Scientist: The target is a HAD-IA family hydrolase from Actinomycetes, perhaps one domain of it, and the binder is a 66-residue minibinder.
Target sequence: MRRRADVTELDAVVFDWRGTLVTTLAAEEWVGEALALLGRERDADAGLDDDLSDALHAVESDPRHNHFADDVAETLRLVTARGLKVAILSDIHFDLRPVFVAADLDRFVDGYVLSFECGVQKPNPLIFRAALDALGSSPGQTLMVGDRASHDGAAVELGMPTLLVPTLTHPGQRRLDLVRNLVGR
Starting binder, the parent sequence: MLREFFRELERIMESGDDDAYDDLLDDAYNDDDSDDEDEKLFLKIVAQYFWRYYKNGKFPDIYPAF
How does the binder sit?

Colleague: No experiment stands behind any of this: the structures are predicted, and every judgement about binding is inferred from them. In the model, the binder's third helix does most of the work. Its Y49 lies against target W30, S53 and L56 and hydrogen-bonds to target E60, while F42 and I45 cover target V31. At one end of that helix, L41 and D38 meet target R42. The binder's closing loop, from about K58 onward, runs past target H93, R18 and T24, and E10 on the first helix forms a salt bridge with target R148.

Scientist: Start in the closing loop, with A65->S. A65 makes a backbone-to-backbone hydrogen bond with target L25 and rests on target A26 and T169. What does serine do?

Colleague: The mutation is predicted to leave stability about where it was, so the parent sequence is unchanged. S65 has no steady contact with the target, although binder L41 picks up target A44. This edge of the loop seems to contribute little, since its contacts can go without a clear cost.

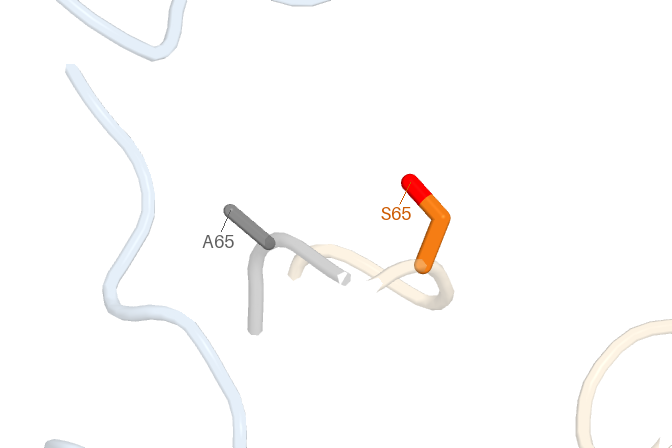
Close-up of A65->S, old side chain gray and new one orange, with the old binder laid onto the new pose; target residues are blue in these views, but none is close enough to be drawn here. Each close-up shows one of several predicted models, with close polar atoms joined by dashes; the text follows the consensus of the predictions, so the two can differ.

Scientist: Next is a double mutant on the third helix, L41->D/Q48->R. L41 covers target R42 and D43; Q48 lies on target L48 and hydrogen-bonds to its backbone. How does the pair fare?

Colleague: It is computed to be unfavorable, by a plain margin, and is not carried forward. Neither new side chain is placed with confidence, so the old contacts can't be counted on. Charge may be part of it, as D41 brings an acid toward target D43, but the two mutations can't be separated.

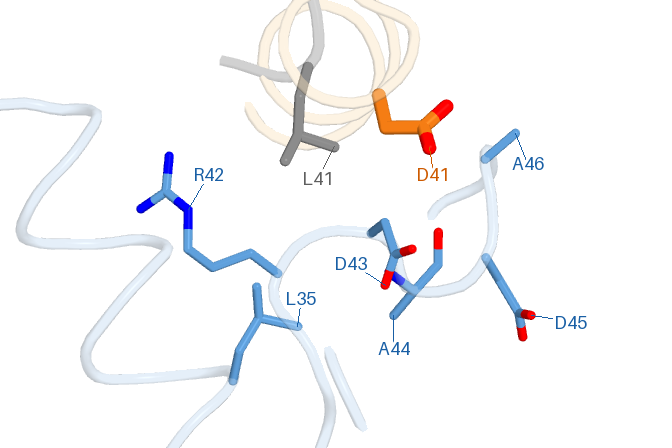
Close-up of L41->D with target residues L35, R42, D43, A44, D45 and A46.

Scientist: On the first helix, take L2->I/E10->Y. L2 has no steady target contact, while E10 holds the salt bridge with target R148. Does the complex change?

Colleague: Hardly: the mutant is predicted to be as stable as the parent sequence, which stays. I2 remains free of the target, and Y10 loses the salt bridge, as expected for an uncharged side chain. That bridge is probably worth little here, though a small effect from L2->I could be masking its loss.

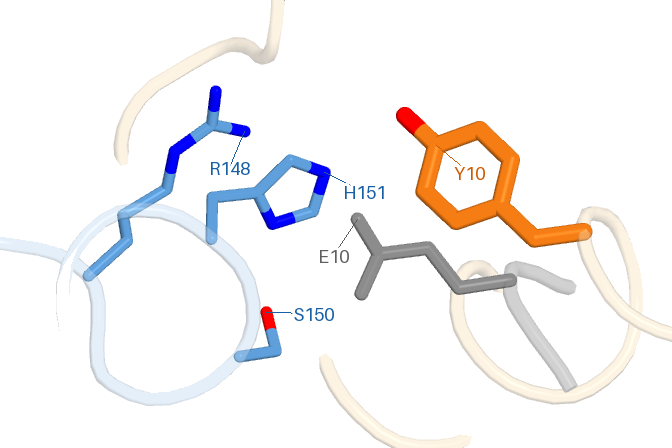
Close-up of E10->Y with target residues R148, S150 and H151.

Scientist: Then R52->L/A65->V. R52, on the third helix, pairs with target D50 and lies on target L48. A65 has the loop contacts we described. What follows?

Colleague: No clear shift in predicted stability, and the parent sequence stands. L52 gives up the charge pairing and only grazes target L48 and S53, while V65 leans on target T24 and T169. The extra greasy surface at 65 may offset what is lost at 52, but the pair doesn't settle that.

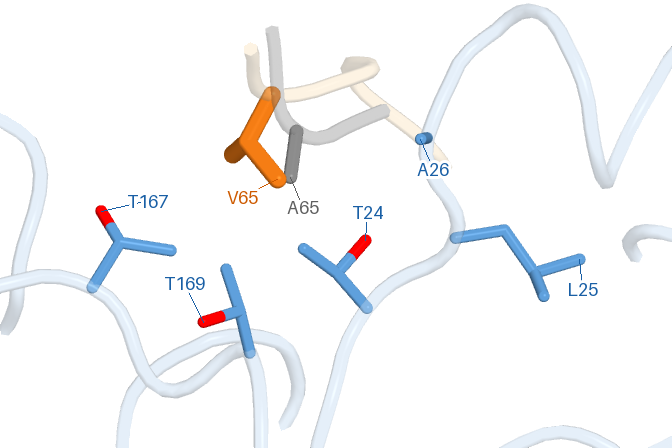
Close-up of A65->V with target residues T24, L25, A26, T167 and T169.

Scientist: Back to position 41, now alone: L41->H. The leucine covers target R42 and D43. Does histidine suit the spot?

Colleague: It is computed to be neutral, so leucine stays. H41 hydrogen-bonds to the backbone of target D43 and A46 and sits against D43 and A44. These polar contacts probably make up for the lost greasy ones.

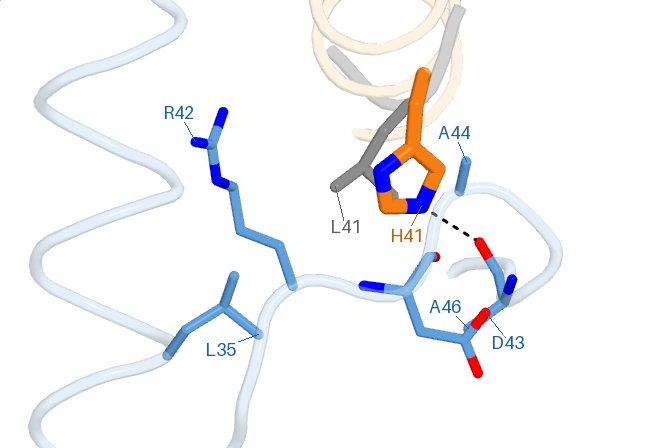
Close-up of L41->H with target residues L35, R42, D43, A44 and A46.

Scientist: In the closing loop, Y63->N. Y63 makes a backbone hydrogen bond to target T24, and its side chain lies on target R148. What does the smaller, polar residue do?

Colleague: The mutation is predicted to stabilize the complex strongly, and N63 enters the parent sequence. N63 now rests on target R18, and binder Y49 gains a hydrogen bond to target H93. There are losses too: I62 lets go of target R18 and W30, and binder R7 comes near R148, which has the same charge. The contacts alone don't account for so large a gain; a less bulky side chain may let the loop settle better.

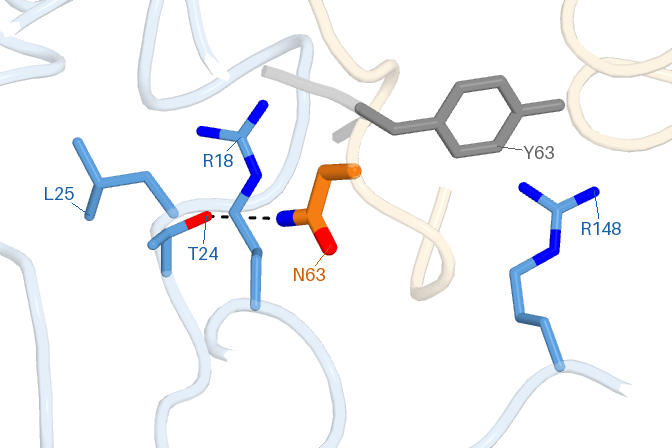
Close-up of Y63->N with target residues R18, T24, L25 and R148.

Scientist: With N63 in place, consider F50->V/K58->F. F50, on the third helix, rests on target W30; K58, in the loop, lies on target F116. Does this mutant hold up?

Colleague: It is predicted to destabilize the complex severely, so both old residues stay. V50 has no steady target contact, and F58 just brushes target Q121. Swapping a large aromatic for a small side chain beside W30 probably hurts, but K58->F may share the blame.

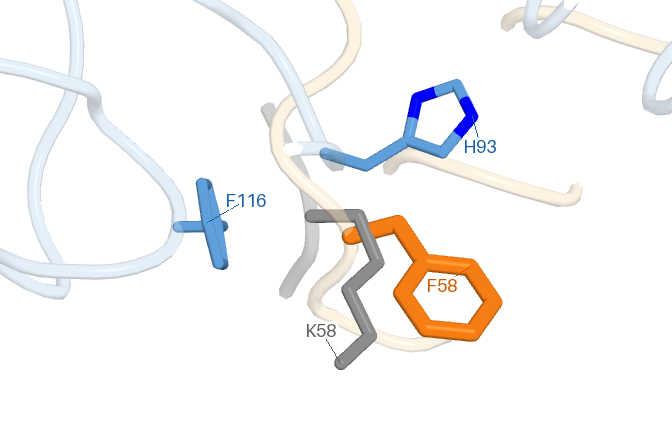
Close-up of K58->F with target residues H93 and F116.

Scientist: D38->E keeps the charge and lengthens the side chain. D38 lies on target R42. Is the extra reach felt?

Colleague: Not in the prediction, which is neutral; D38 remains. E38 still lies on target R42, while binder K44 loses its hydrogen bonds to the backbone of target D45 and A46. Keeping an acid beside a basic residue likely explains why so little changes.

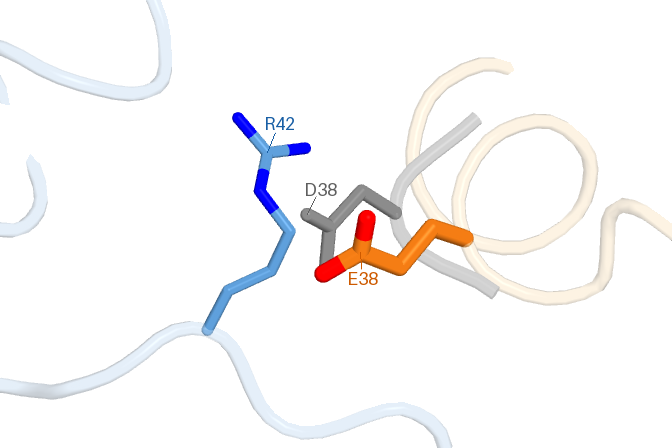
Close-up of D38->E with target residue R42.

Scientist: D61->N removes a charge from the closing loop. In the current parent sequence, D61 makes a backbone hydrogen bond to target R18 and lies on target D91. What happens?

Colleague: The complex is computed to be about equally stable, and D61 is kept. N61 shifts to target I92 and makes a backbone hydrogen bond to H93 instead. The acid's charge appears not to be needed here, perhaps because target D91 is an acid too.

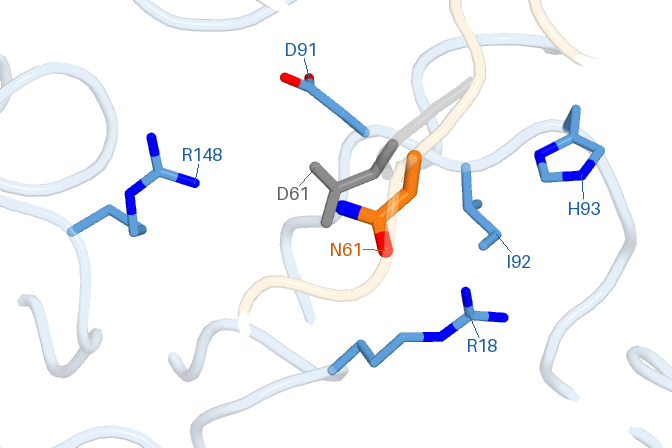
Close-up of D61->N with target residues R18, D91, I92, H93 and R148.

Scientist: V46->L adds bulk on the third helix, where V46 touches target W30. Is there room for it?

Colleague: There is, but no predicted benefit: the outcome is level and valine stays. L46 reaches target A27 and V31 as well as W30. Meanwhile Y49 loses its packing on target H93, and Y53 its packing on H57, which may cancel the gain.

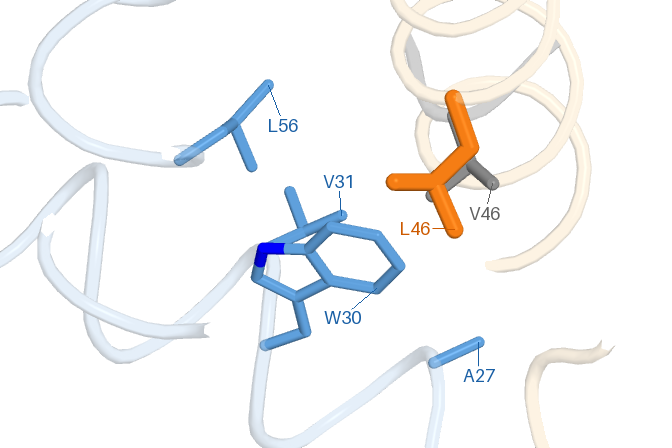
Close-up of V46->L with target residues A27, W30, V31 and L56.

Scientist: Now F42->L/D61->S. F42 covers target E28 and V31; D61 still has its backbone bond to R18 and its contact with D91. How does the pair score?

Colleague: It is computed to be favorable, a plain step up, and both mutations join the parent sequence. L42 covers target A27 as well as E28 and V31, while S61 keeps D91 but drops the bond to R18. Binder K44 also loses two hydrogen bonds to the target's backbone. A compact greasy side chain may fit the helix better at 42, but neither mutation can be given the credit alone.

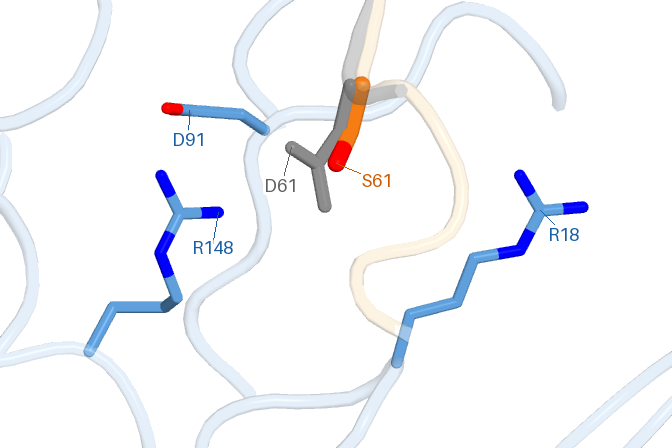
Close-up of D61->S with target residues R18, D91 and R148.

Scientist: From that new parent sequence, L41->F/W51->Y. L41 lies on target R42, and W51 has no steady contact with the target. What does the mutant do?

Colleague: It is predicted to destabilize the complex badly, and the parent sequence holds. F41 actually touches more of the target, namely L35, R42, D43 and A44, and Y51 still touches none of it. Yet the whole pose shifts, and hydrogen bonds from binder E14 to target H151 and from Y49 to H93 disappear. The contacts don't show which mutation causes the shift.

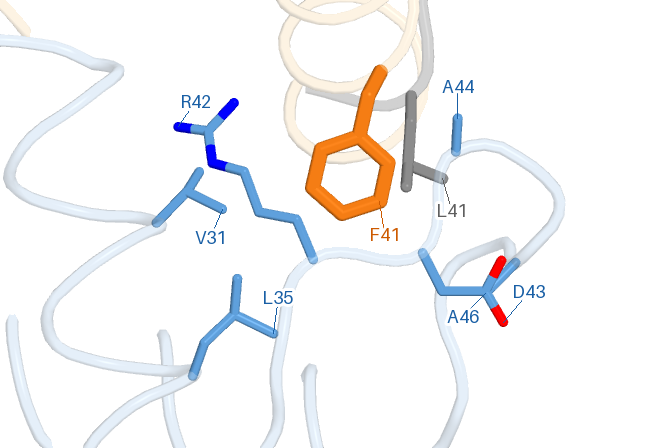
Close-up of L41->F with target residues V31, L35, R42, D43, A44 and A46.

Scientist: F59->P, in the closing loop. F59 lies across target G119, V120 and Q121 and makes a backbone hydrogen bond to target S115. Can proline stand in?

Colleague: It is computed to be strongly unfavorable, so F59 stays. P59 retains only Q121, and the backbone bond to S115 is gone. Here one mutation carries the whole effect; losing the aromatic ring and that bond is the likely reason.

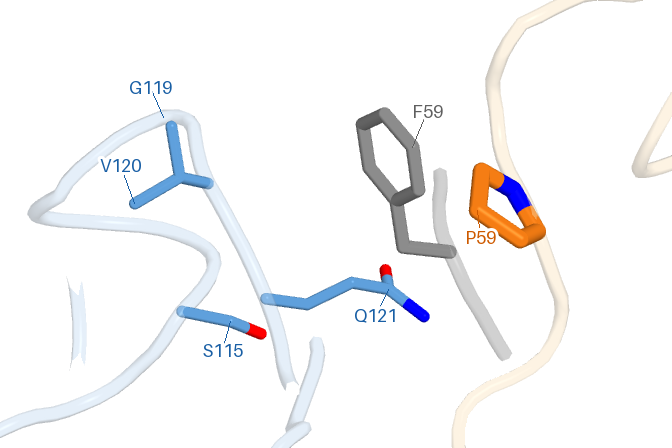
Close-up of F59->P with target residues S115, G119, V120 and Q121.

Scientist: The same position again, with a partner: E14->R/F59->K. E14, on the first helix, hydrogen-bonds to target H151, and F59 has the contacts just described. What now?

Colleague: Predicted stability drops sharply once more, and neither mutation is kept. R14 scarcely meets target S150. K59 keeps Q121 and hydrogen-bonds to H151, but loses the S115 bond and sits near R148, a like charge. The pose also moves. Repulsion and the missing aromatic ring are plausible causes, with E14->R possibly adding to them.

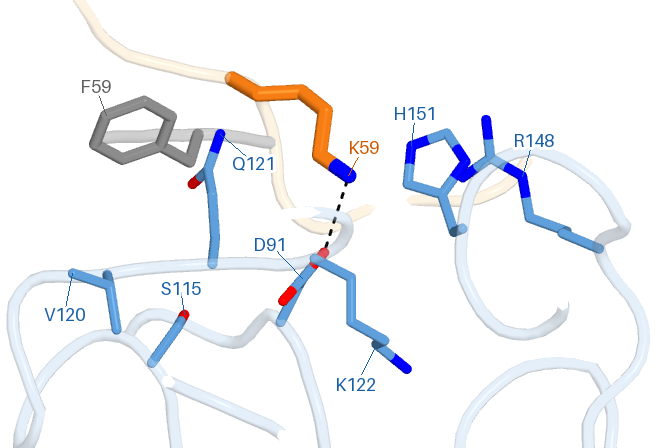
Close-up of F59->K with target residues D91, S115, V120, Q121, K122, R148 and H151.

Scientist: D31->S/Y53->L next. D31 is in a loop away from the target; Y53, near the end of the third helix, lies on target H57 and H93. Does the complex notice?

Colleague: Barely, if at all: the mutant is predicted to match the parent sequence, which is retained. S31 stays clear of the target, and L53 keeps H93 but not H57. Y49 also loses its contacts with target L48 and H93. Leucine's greasy surface may be enough at 53.

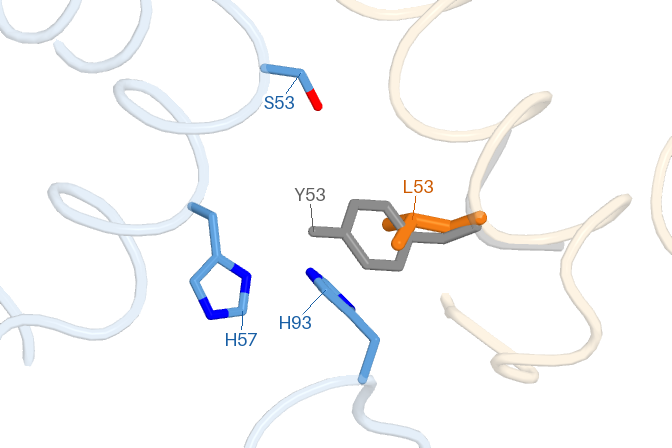
Close-up of Y53->L with target residues S53, H57 and H93.

Scientist: And L42->M/F59->Y? L42 covers target A27, E28 and V31, and F59 has its S115 bond and its patch from G119 to Q121.

Colleague: The pair is computed to be neutral, so the parent sequence remains. M42 touches the same three residues. Y59 keeps all the old contacts and adds packing on S115 and a hydrogen bond to the backbone of G119. Both swaps preserve the character of the side chain, which probably explains the tie.

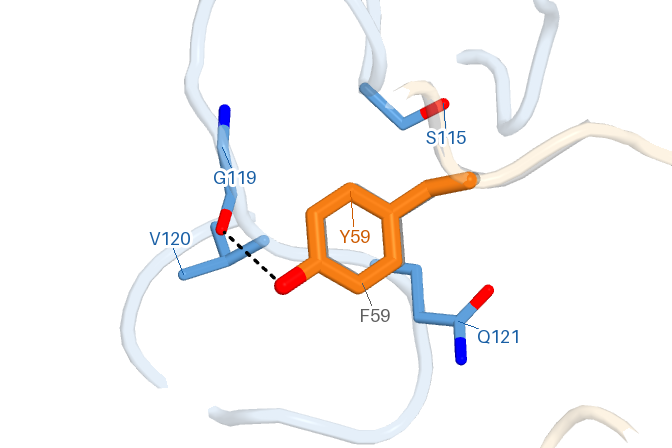
Close-up of F59->Y with target residues S115, G119, V120 and Q121.

Scientist: That covers every mutant. Which design comes out on top?

Colleague: The parent sequence as it now stands, carrying F42->L, D61->S and Y63->N. It is predicted to be far more stable in complex than the starting design, and its modelled interface is confident.
Final binder: MLREFFRELERIMESGDDDAYDDLLDDAYNDDDSDDEDEKLLLKIVAQYFWRYYKNGKFPSINPAF

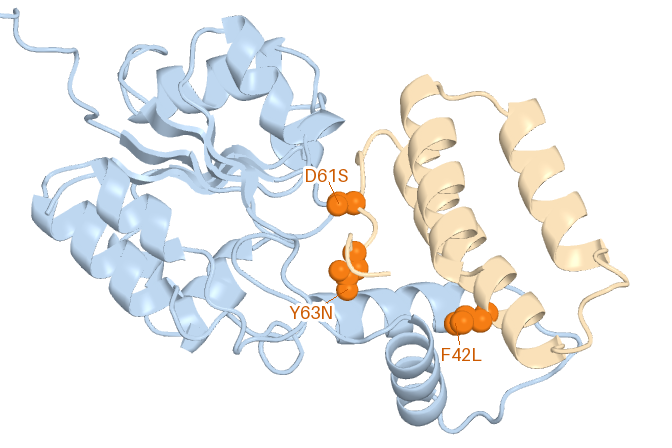
The whole final complex, target pale blue and binder pale orange, with the side chains that differ from the start shown as orange spheres.

Scientist: What does this target want from a binder?

Colleague: The predictions favor a greasy, partly aromatic third helix set against target W30, V31 and L56. Y49 is the hub by contacts, touching W30, L56 and H57 and hydrogen-bonding to E60 and H93, though it is never varied. Position 42 accepts leucine or methionine, and 46 valine or leucine. Keeping a large aromatic at 50 looks wise, with the caution that F50->V is only seen beside K58->F.

In the closing loop, position 59 calls for an aromatic: phenylalanine and tyrosine both serve, proline alone is very costly, and lysine fares badly alongside E14->R. Asparagine at 63 is the clearest single gain. Serine at 61 is favored only together with L42, and asparagine there is neutral.

The rim is more forgiving. Position 65 tolerates small changes, and the salt bridges from E10 and R52 can be lost without a clear penalty in the double mutants that remove them. At 41, leucine or histidine is fine, while aspartate and phenylalanine appear only in pairs that do worse. So the predictions favor protecting the aromatic contacts first, being wary of positive charge at 59 near target R148, and not trusting a longer contact list by itself: F41 gains contacts in a mutant whose pose shifts and whose predicted stability falls.